# Working an antibody Fv against an Iodobacter DUF4326 protein

The surface this antibody covers on the DUF4326 domain-containing protein from Iodobacter fluviatilis has two parts. VH sits on a helical face where aromatic and aliphatic side chains lie among charged ones, while VL reaches an acidic stretch of loop and strand near the N-terminus.

Target: MKISNRIIAVEVTEVANKDVGDKYDVYIGRGTPWGNPFPIGEDGMSREDVINKYRLYFEKEILTDPIKRKNILSLKGKILGCHCKPLPCHGDVIAEYLNTFKGDDD

Starting Fv: VH: QVQLKESGPGLVAPSQSLSITCTVSGFSLNLYSVSWIRQPPGKGLEWLGVINLFSLTNYNSAFLSRLSISKDNSKSQVFLKMNSLQTDDTAIYYCVRTWQLRLAVWGAGTTVTVSS VL: DVLMTQTPLSLPVSLGDQASISCRSSQSLLRRNRKSAVEWYLQKPGQSPQLLIYKASNRFSGVPDRFSGSGSGTDFTLKINRVEAEDLGLYYCFQVQQNPLTFGGGTKLEIK

The predicted pose of the binder on its target:
């Protein structure tokens, strides 16, 4: 979706907390291809540390693998279900990427 | 304590380029986006663009030909460059910590005056 | 581009009054099964703007509950139940659904 095409604007990707009854389109927690492999609160890592580690993993492992990248791009415009909001989580990293990424016209 | 501080040239002649540096503290540019907003004297707010944690940018189409946003995460700095300034580019320029398109923490702004 | 039109341009009030500020979008911002991505900001005199409301009706952290937002589609409202002196200033709506992201023209909340 190009930024100049106002009629076919893609919905913003959002993160919702499934535990509080918020609606969502796709679950992104553990056991899914989009799950965060880094536990929050273990081994002295803060939530910020885990999210930064996930961002590096996202850039290095997900975006560089054609299948994983395709899976991530399929989330564009969807409400992503997690357990964490309003606290920051890996879903926010995904949403920040998809909401600013303008690479492909497809 | 989260802070953003804009540093710009103050006065710029028409047709010259504007460069503003936003120095951030209390958060990491690896984790947050930064937006640029301006406010002409006595007028409303205008969104210029954003750079996200991946260094991907999104610009207001009205500025696309002359606006560039970049950053250096290791220096905690975000840069705005705007070419071909005219007098109607006179404004207060803000950098804003942004998360999920919420403009939650604003710098104090820096005034840029475009005048002969 | 989505034009955000605010009314009134100036809203004179007495302290303790209710205030209501309207924002209308030139295109529908209706979303399937989710709130419109409309935000409200207050710029107090001599200060930078501050976020009050996101997703049309969610109060941002630390915002007093006398502020409430509502609306969907094309019509959005910010309501202030009992205006206090610190509420005076310029109010802006902002849509974050379609690039370019656009602010309303502003509403000045001021004392009669």
């Amino acid at each position: 979706m190009k930024i100049s095409n106002r009629i076919i604007a893609v919905e913003v990707t959002e993160v919702a907390n499934k535990d509080v009854g918020d609606k969502y389109d796709v679950y992104i927690g553990r056991g899914t291809p989009w799950g965060n492999p880094f536990p929050i609160g273990e081994d002295g890592m803060s939530r910020e540390d885990v999210i930064n580690k996930y961002r590096l993993y996202f850039e290095k492992e997900i975006l560089t693998d054609p299948i994983k990248r395709k899976n991530i791009l399929s989330l564009k415009g969807k409400i992503l279900g997690c357990h964490c909001k309003p606290l920051p989580c890996h879903g926010d990293v995904i949403a920040e990427y998809l909401n600013t990424f303008k690479g492909d016209d497809d | 304590q989260v802070q953003l501080k804009e540093s710009g040239p103050g006065l710029v002649a028409p047709s010259q380029s504007l460069s503003i540096t936003c120095t951030v503290s209390g958060f990491s540019l690896n984790l947050y986006s930064v937006s640029w907003i301006r406010q002409p004297p006595g007028k409303g707010l205008e969104w210029l663009g954003v750079i996200n944690l991946f260094s991907l940018t999104n610009y207001n189409s009205a500025f696309l030909s002359r606006l560039s946003i970049s950053k250096d995460n290791s220096k905690s700095q975000v840069f705005l460059k705007m070419n071909s300034l005219q007098t109607d580019d006179t404004a207060i320029y803000y950098c804003v910590r942004t998360w999920q398109l919420r403009l939650a923490v604003w710098g104090a702004g820096t005034t840029v005056t475009v005048s002969s | 581009d989505v034009l955000m039109t605010q009314t009134p341009l100036s809203l004179p009030v007495s302290l303790g009054d209710q205030a209501s500020i309207s924002c209308r979008s030139s295109q529908s911002l209706l979303r399937r099964n989710r709130k419109s991505a409309v935000e409200w900001y207050l710029q107090k005199p001599g200060q930078s703007p501050q976020l009050l409301i996101y997703k049309a009706s969610n109060r941002f952290s630390g915002v007093p509950d006398r502020f409430s937002g509502s609306g969907s589609g094309t019509d959005f409202t910010l309501k202030i139940n009992r205006v206090e002196a610190e509420d005076l200033g310029l109010y802006y709506c902002f849509q974050v659904q379609q690039n370019p992201l656009t602010f309303g023209g502003g509403t000045k909340l001021e004392i009669k």

All structures and binding outcomes here are predictions, with no experimental measurements behind them. Numbering runs sequentially along each chain and follows no antibody scheme. Each variant is compared with the baseline, meaning the best design up to that point.

## VH N52K/L56T/Y59L

If I had to sum up the prediction for VH N52K/L56T/Y59L, it'd be "much worse". In CDR-H2, N52 hydrogen bonds to target T100 and the backbone of target E96, L56 rests against target Y97, and Y59 has no regular partner. Lysine may be too long to replace the asparagine's bonds, but the variant has no reliable pose, and the blame can't be divided.

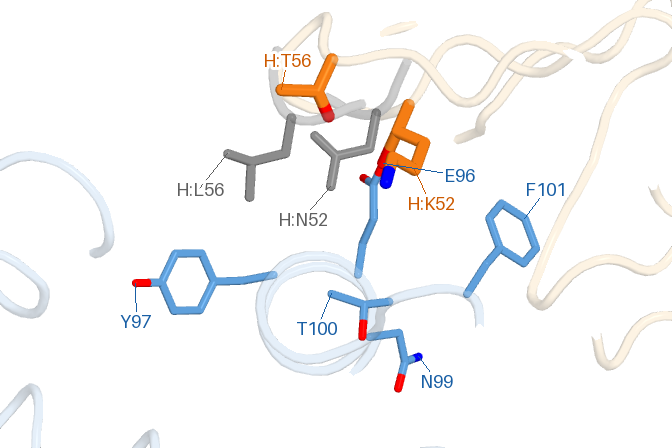
VH N52K/L56T near target E96, Y97 and T100, with old side chains gray, new ones orange and target residues blue. Each close-up shows one of several predicted models, with close polar atoms joined by dashes; some don't hold up in repeat predictions, and the text doesn't count them.

## VL L29A

With VL L29A, the Fv is predicted to bind about as strongly as the baseline. Neither side chain at this CDR-L1 position steadily touches the target. Its neighbours trade jobs: VL R34 releases target V12, D25 and G77, while VL R31 picks up V12 and VL R32 pairs with D25. That exchange may even out, and the change isn't kept.

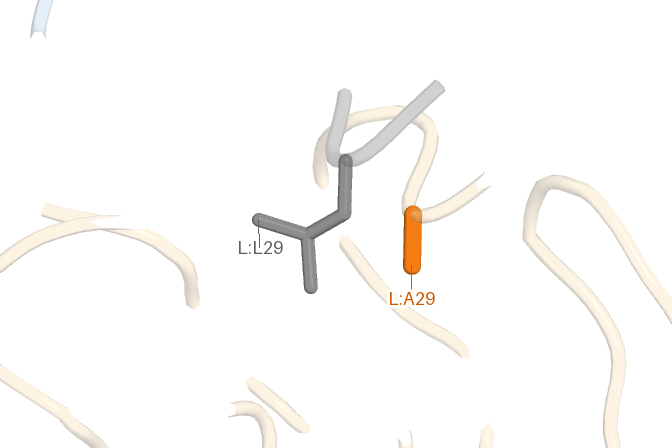
VL L29A, with no target residue near enough to draw.

## VH S33H/N52E with VL K55Y

The combination of VH S33H/N52E and VL K55Y severely compromises predicted affinity. In the baseline, VH S33 in CDR-H1 and VH N52 hydrogen bond to target E96, and VL K55 in CDR-L2 forms a salt bridge with target E14. Putting an acid beside E96 while removing E14's partner looks unfavorable, though the new pose is too uncertain to confirm that.

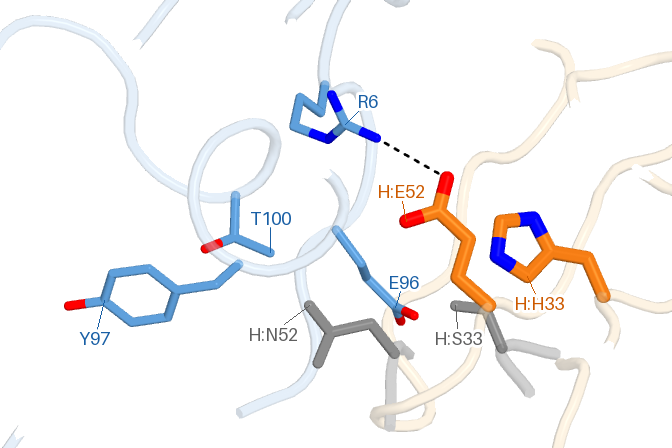
VH S33H/N52E beside target E96, Y97 and T100.

## VH N52Y/L53K with VL R31W

The variant carrying VH N52Y/L53K and VL R31W is expected to bind far more weakly than the baseline. Besides the asparagine, it replaces VH L53, which lies against target R55 and E96, and VL R31, which pairs with target E11 and E14. Tryptophan can't make those salt bridges, and lysine might repel R55. With no dependable pose, both explanations are guesses.

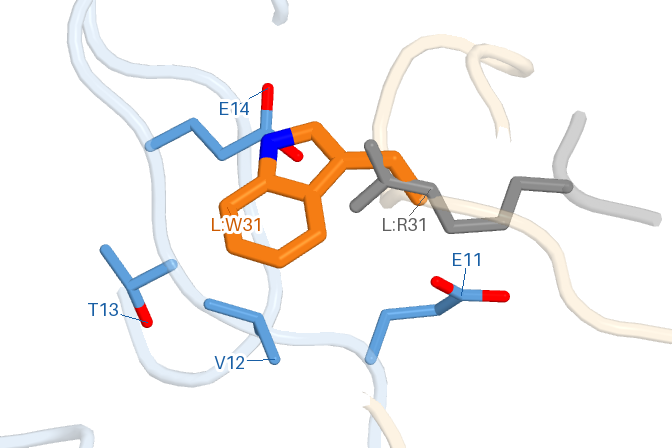
VL R31W laid onto the earlier pose, near target E11, V12 and E14.

## VH L31S

After VH L31S, the modelled Fv holds on about as tightly as the baseline does. The CDR-H1 leucine leans on target E48, I51 and N52, and serine gives that up. The pose shifts, VH Q100 settles against target D92, and the CDR-L1 arginines swap partners. This leucine's packing seems dispensable, but the baseline stays.

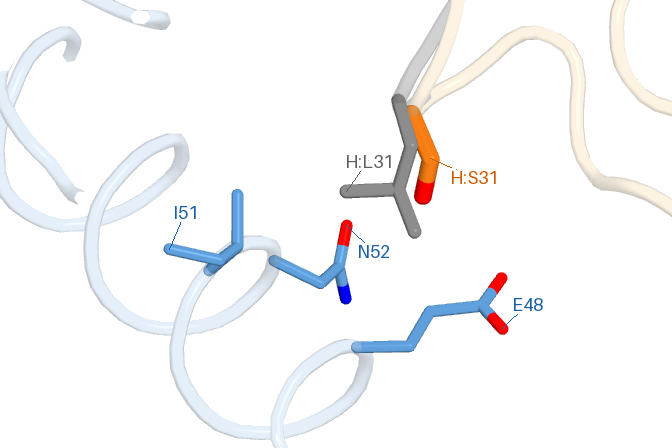
VH L31S beside target E48, I51 and N52.

## VH W99Y

The computed binding call for VH W99Y is no change. Tryptophan in CDR-H3 lies against target D92 and E96. Tyrosine lies against target P88 and D92 and hydrogen bonds to K85 and D92. The polar bonds plausibly make up for the smaller ring, and the baseline keeps its tryptophan.

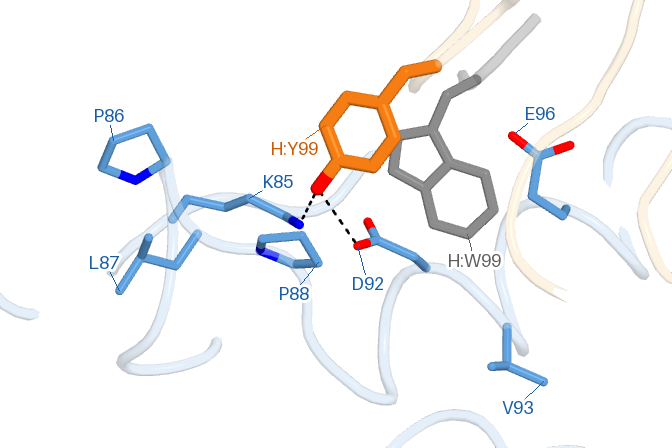
VH W99Y among target K85, P88, D92 and E96.

## VH N52D/F54R/N58H

In short, VH N52D/F54R/N58H is predicted to be far worse. VH F54 normally nestles among target R55, F58, E59, V93 and Y97, whereas VH N58 only grazes the surface. Arginine would bring charge into a largely hydrophobic pocket, and aspartate would sit near acidic target E96. Either could hurt, but no trustworthy pose emerges.

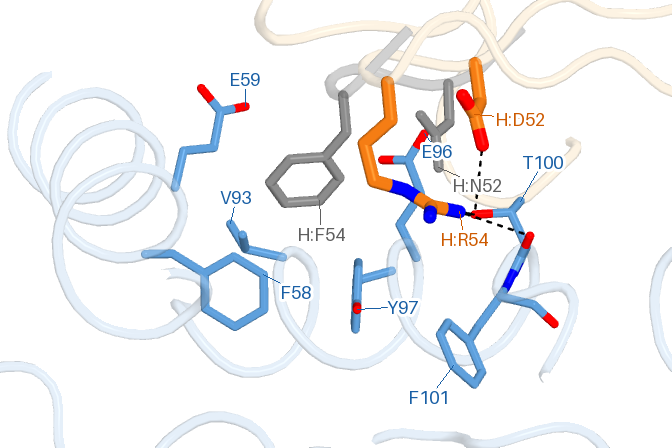
VH N52D/F54R with target F58, V93, E96, Y97 and T100.

## VH L53F/F54G with VL Q27N

With VH L53F/F54G and VL Q27N, the Fv is computed to bind much more weakly than the baseline. Glycine removes the ring from that same pocket, and phenylalanine adds bulk where VH L53 meets target R55 and E96. VL Q27 in CDR-L1 has no lasting contact, so I suspect the VH changes, although the variant can't be placed with confidence.

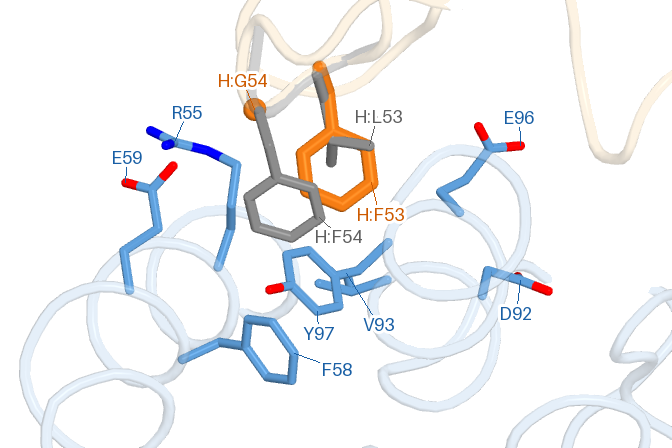
VH L53F/F54G laid onto the earlier pose, with target R55, F58, V93 and Y97.

## VH L101G

The VH L101G change spares predicted affinity. This CDR-H3 leucine only brushes target V12, so glycine probably has little to lose by dropping that contact. The pose moves and VL R34 comes to rest on target E14. The starting design remains the baseline.

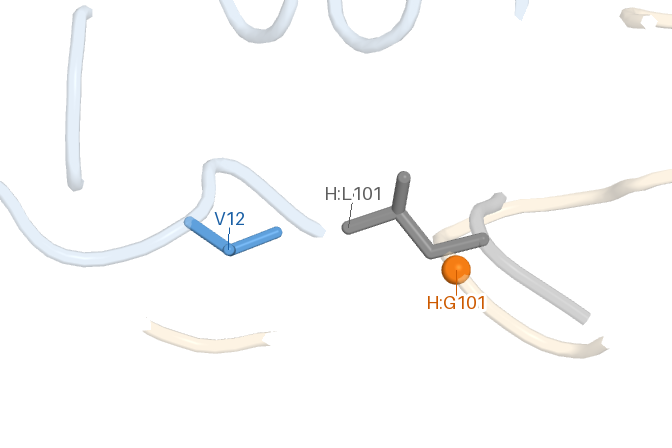
VH L101G next to target V12.

## VL P100L

The VL P100L variant is expected to show stronger binding than the baseline. Proline in CDR-L3 has no stable contact, while leucine reaches target A9. The pose shifts, and main-chain hydrogen bonds form from VL Q97 to target V12 and from VL N99 to target V10, at the cost of some VH contacts with target I51 and E96.

Proline restricts the backbone, so my reading is that replacing it lets the loop line up along the target's chain. This variant becomes the baseline.

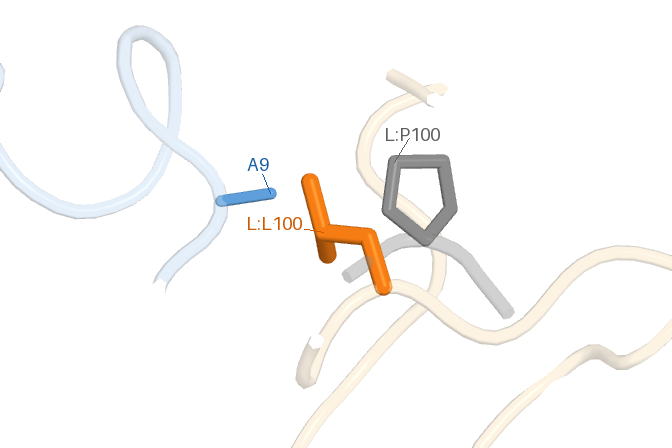
VL P100L by target A9, with the old binder laid onto the new pose.

## VH L101I with VL R32S/Q97L

After VH L101I and VL R32S/Q97L, the Fv is predicted to grip more tightly than the baseline does. VH I101 sits on target V12, as the leucine does in the shifted pose. VL R32 has no steady partner, whereas serine hydrogen bonds to target D25. VL L97 keeps the main-chain bond to target V12 and exchanges glutamine's hydrogen bond to target E11 for packing against it.

Nearby, VL N33 takes over target I79 from VL R34, which also loses its salt bridge to target E14, and VL Q98 meets target V10. A closer VL fit may explain the gain, but no single change can claim it. All three carry forward.

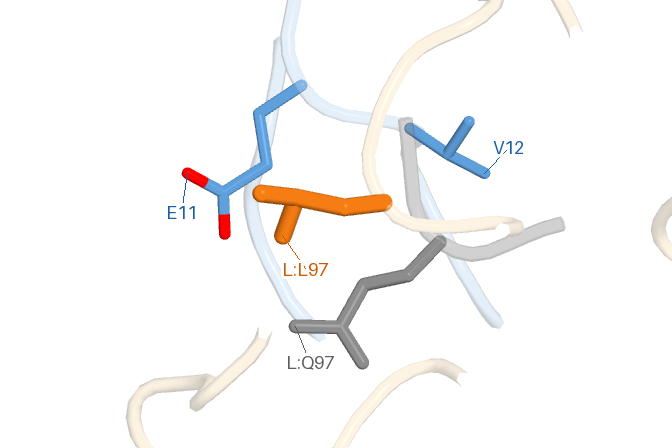
VL Q97L with target E11 and V12.

## VH T98Q

For VH T98Q, the predicted binding call is no change. Neither residue at the base of CDR-H3 engages the target consistently. VH N58 loses a hydrogen bond to target K102, apparently at little cost, and threonine stays.

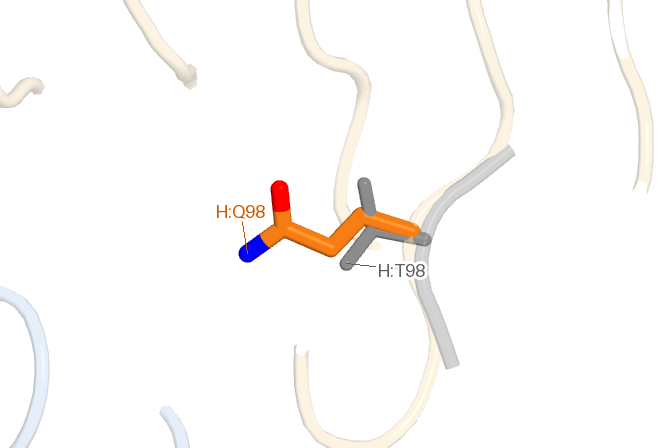
VH T98Q, with no target residue within drawing range.

## VH N30L/W99Y with VL N99G

My one-word summary of the prediction for VH N30L/W99Y with VL N99G is "worse". In CDR-H1, VH N30's backbone hydrogen bond to target R55 gives way to leucine packing. VH Y99 trades tryptophan's contact with target P88 for bonds to target K85 and D92. VL G99 loses the asparagine's bonds to the backbone of target V10 and N99, and VH N58 loses its hydrogen bonds too.

Since VH W99Y alone is neutral on the starting design, I suspect the other changes, especially a flexible glycine in the paired stretch of CDR-L3. That isn't isolated here, and none is kept.

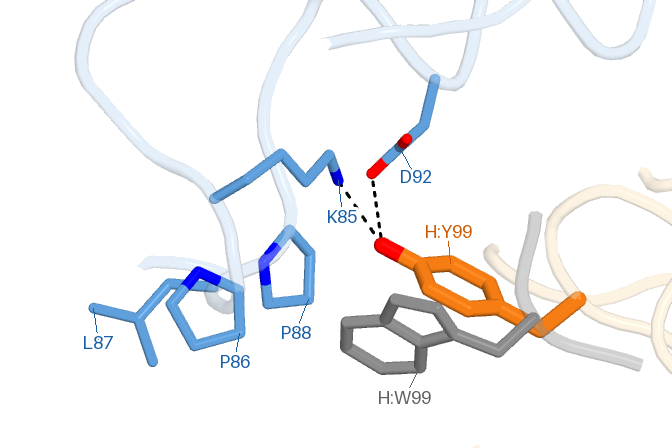
VH W99Y near target K85, P88 and D92.

## VL L29A on the updated baseline

Evaluated on this baseline, VL L29A is predicted to bind more weakly. Leucine still has no steady contact, and alanine only skims target A9. However, the pose shifts: VL R34 replaces VL R31 in the salt bridge to target E11, and VH N58 lets go of target N99 and T100. The leucine may support a CDR-L1 shape that matters more now than in the starting design, where the same change is neutral. It stays.

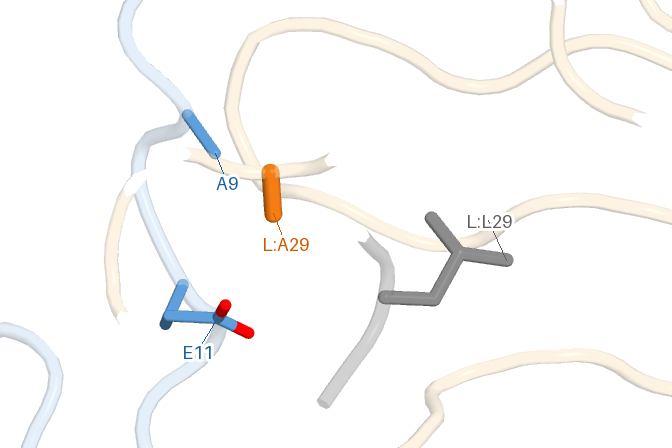
VL L29A near target A9 and E11, with the old binder laid onto the new pose.

## VH L31K/N58S with VL Q98D

Together, VH L31K/N58S and VL Q98D leave predicted affinity about level. VH K31 replaces leucine's helix packing with a salt bridge to target E48. VH S58 still touches target T100 but lacks the bonds to target N99 and K102. In CDR-L3, VL D98 rests on target A9 where glutamine rests on V10. Gains and losses may cancel, and the baseline stands.

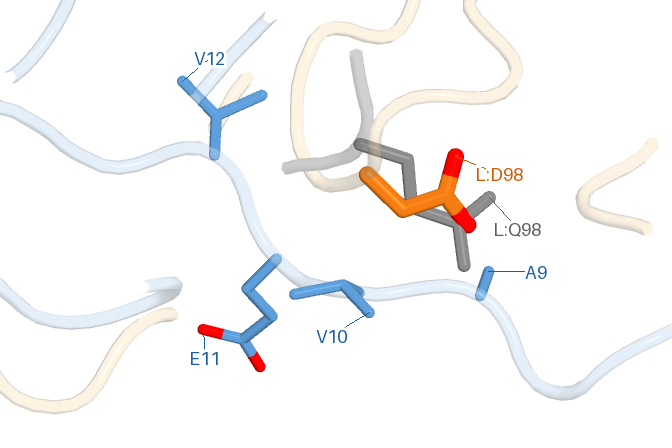
VL Q98D alongside target A9, V10, E11 and V12.

## The final design and what the target wants

The best design overall carries VH L101I and VL R32S/Q97L/P100L. It is predicted to bind far better than the start, with moderate confidence in the modelled interface.

Final Fv: VH: QVQLKESGPGLVAPSQSLSITCTVSGFSLNLYSVSWIRQPPGKGLEWLGVINLFSLTNYNSAFLSRLSISKDNSKSQVFLKMNSLQTDDTAIYYCVRTWQIRLAVWGAGTTVTVSS VL: DVLMTQTPLSLPVSLGDQASISCRSSQSLLRSNRKSAVEWYLQKPGQSPQLLIYKASNRFSGVPDRFSGSGSGTDFTLKINRVEAEDLGLYYCFQVLQNLLTFGGGTKLEIK

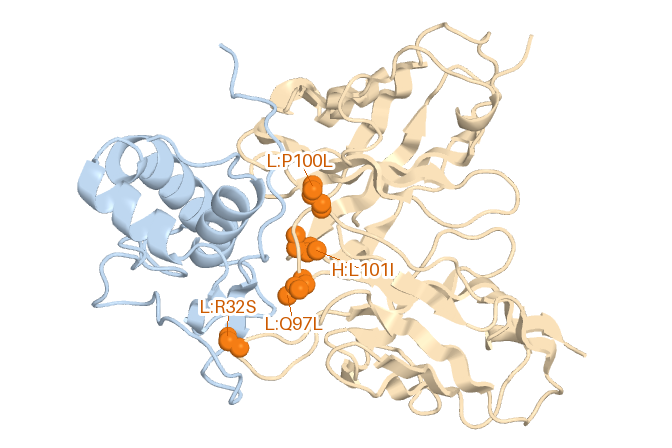
The final complex, with the target pale blue, the binder pale orange and side chains that differ from the start as orange spheres.

On the helical face, the predictions favor aromatic VH F54 in the pocket by target F58, V93 and Y97, flanked by aliphatic VH L53 and L56. They also favor small, neutral hydrogen bonders at VH S33 and N52, facing target E96. Every variant altering VH N52 or F54 fares far worse, though always with other changes, so avoid charge or bulk at the former and keep the ring at the latter. VH positions 31 and 98 are more forgiving, and VH 99 accepts tyrosine on the starting design.

On the N-terminal stretch, the predictions favor CDR-L3 pairing its backbone with target V10 and V12, with leucine in place of proline at VL 100 and asparagine retained at VL 99. VL L97, VL S32 and VH I101 are favored as a set. Keep positive VL R31 and K55 opposite the acidic patch of target E11 and E14, and avoid trimming VL L29, which seems to matter without steadily touching the target.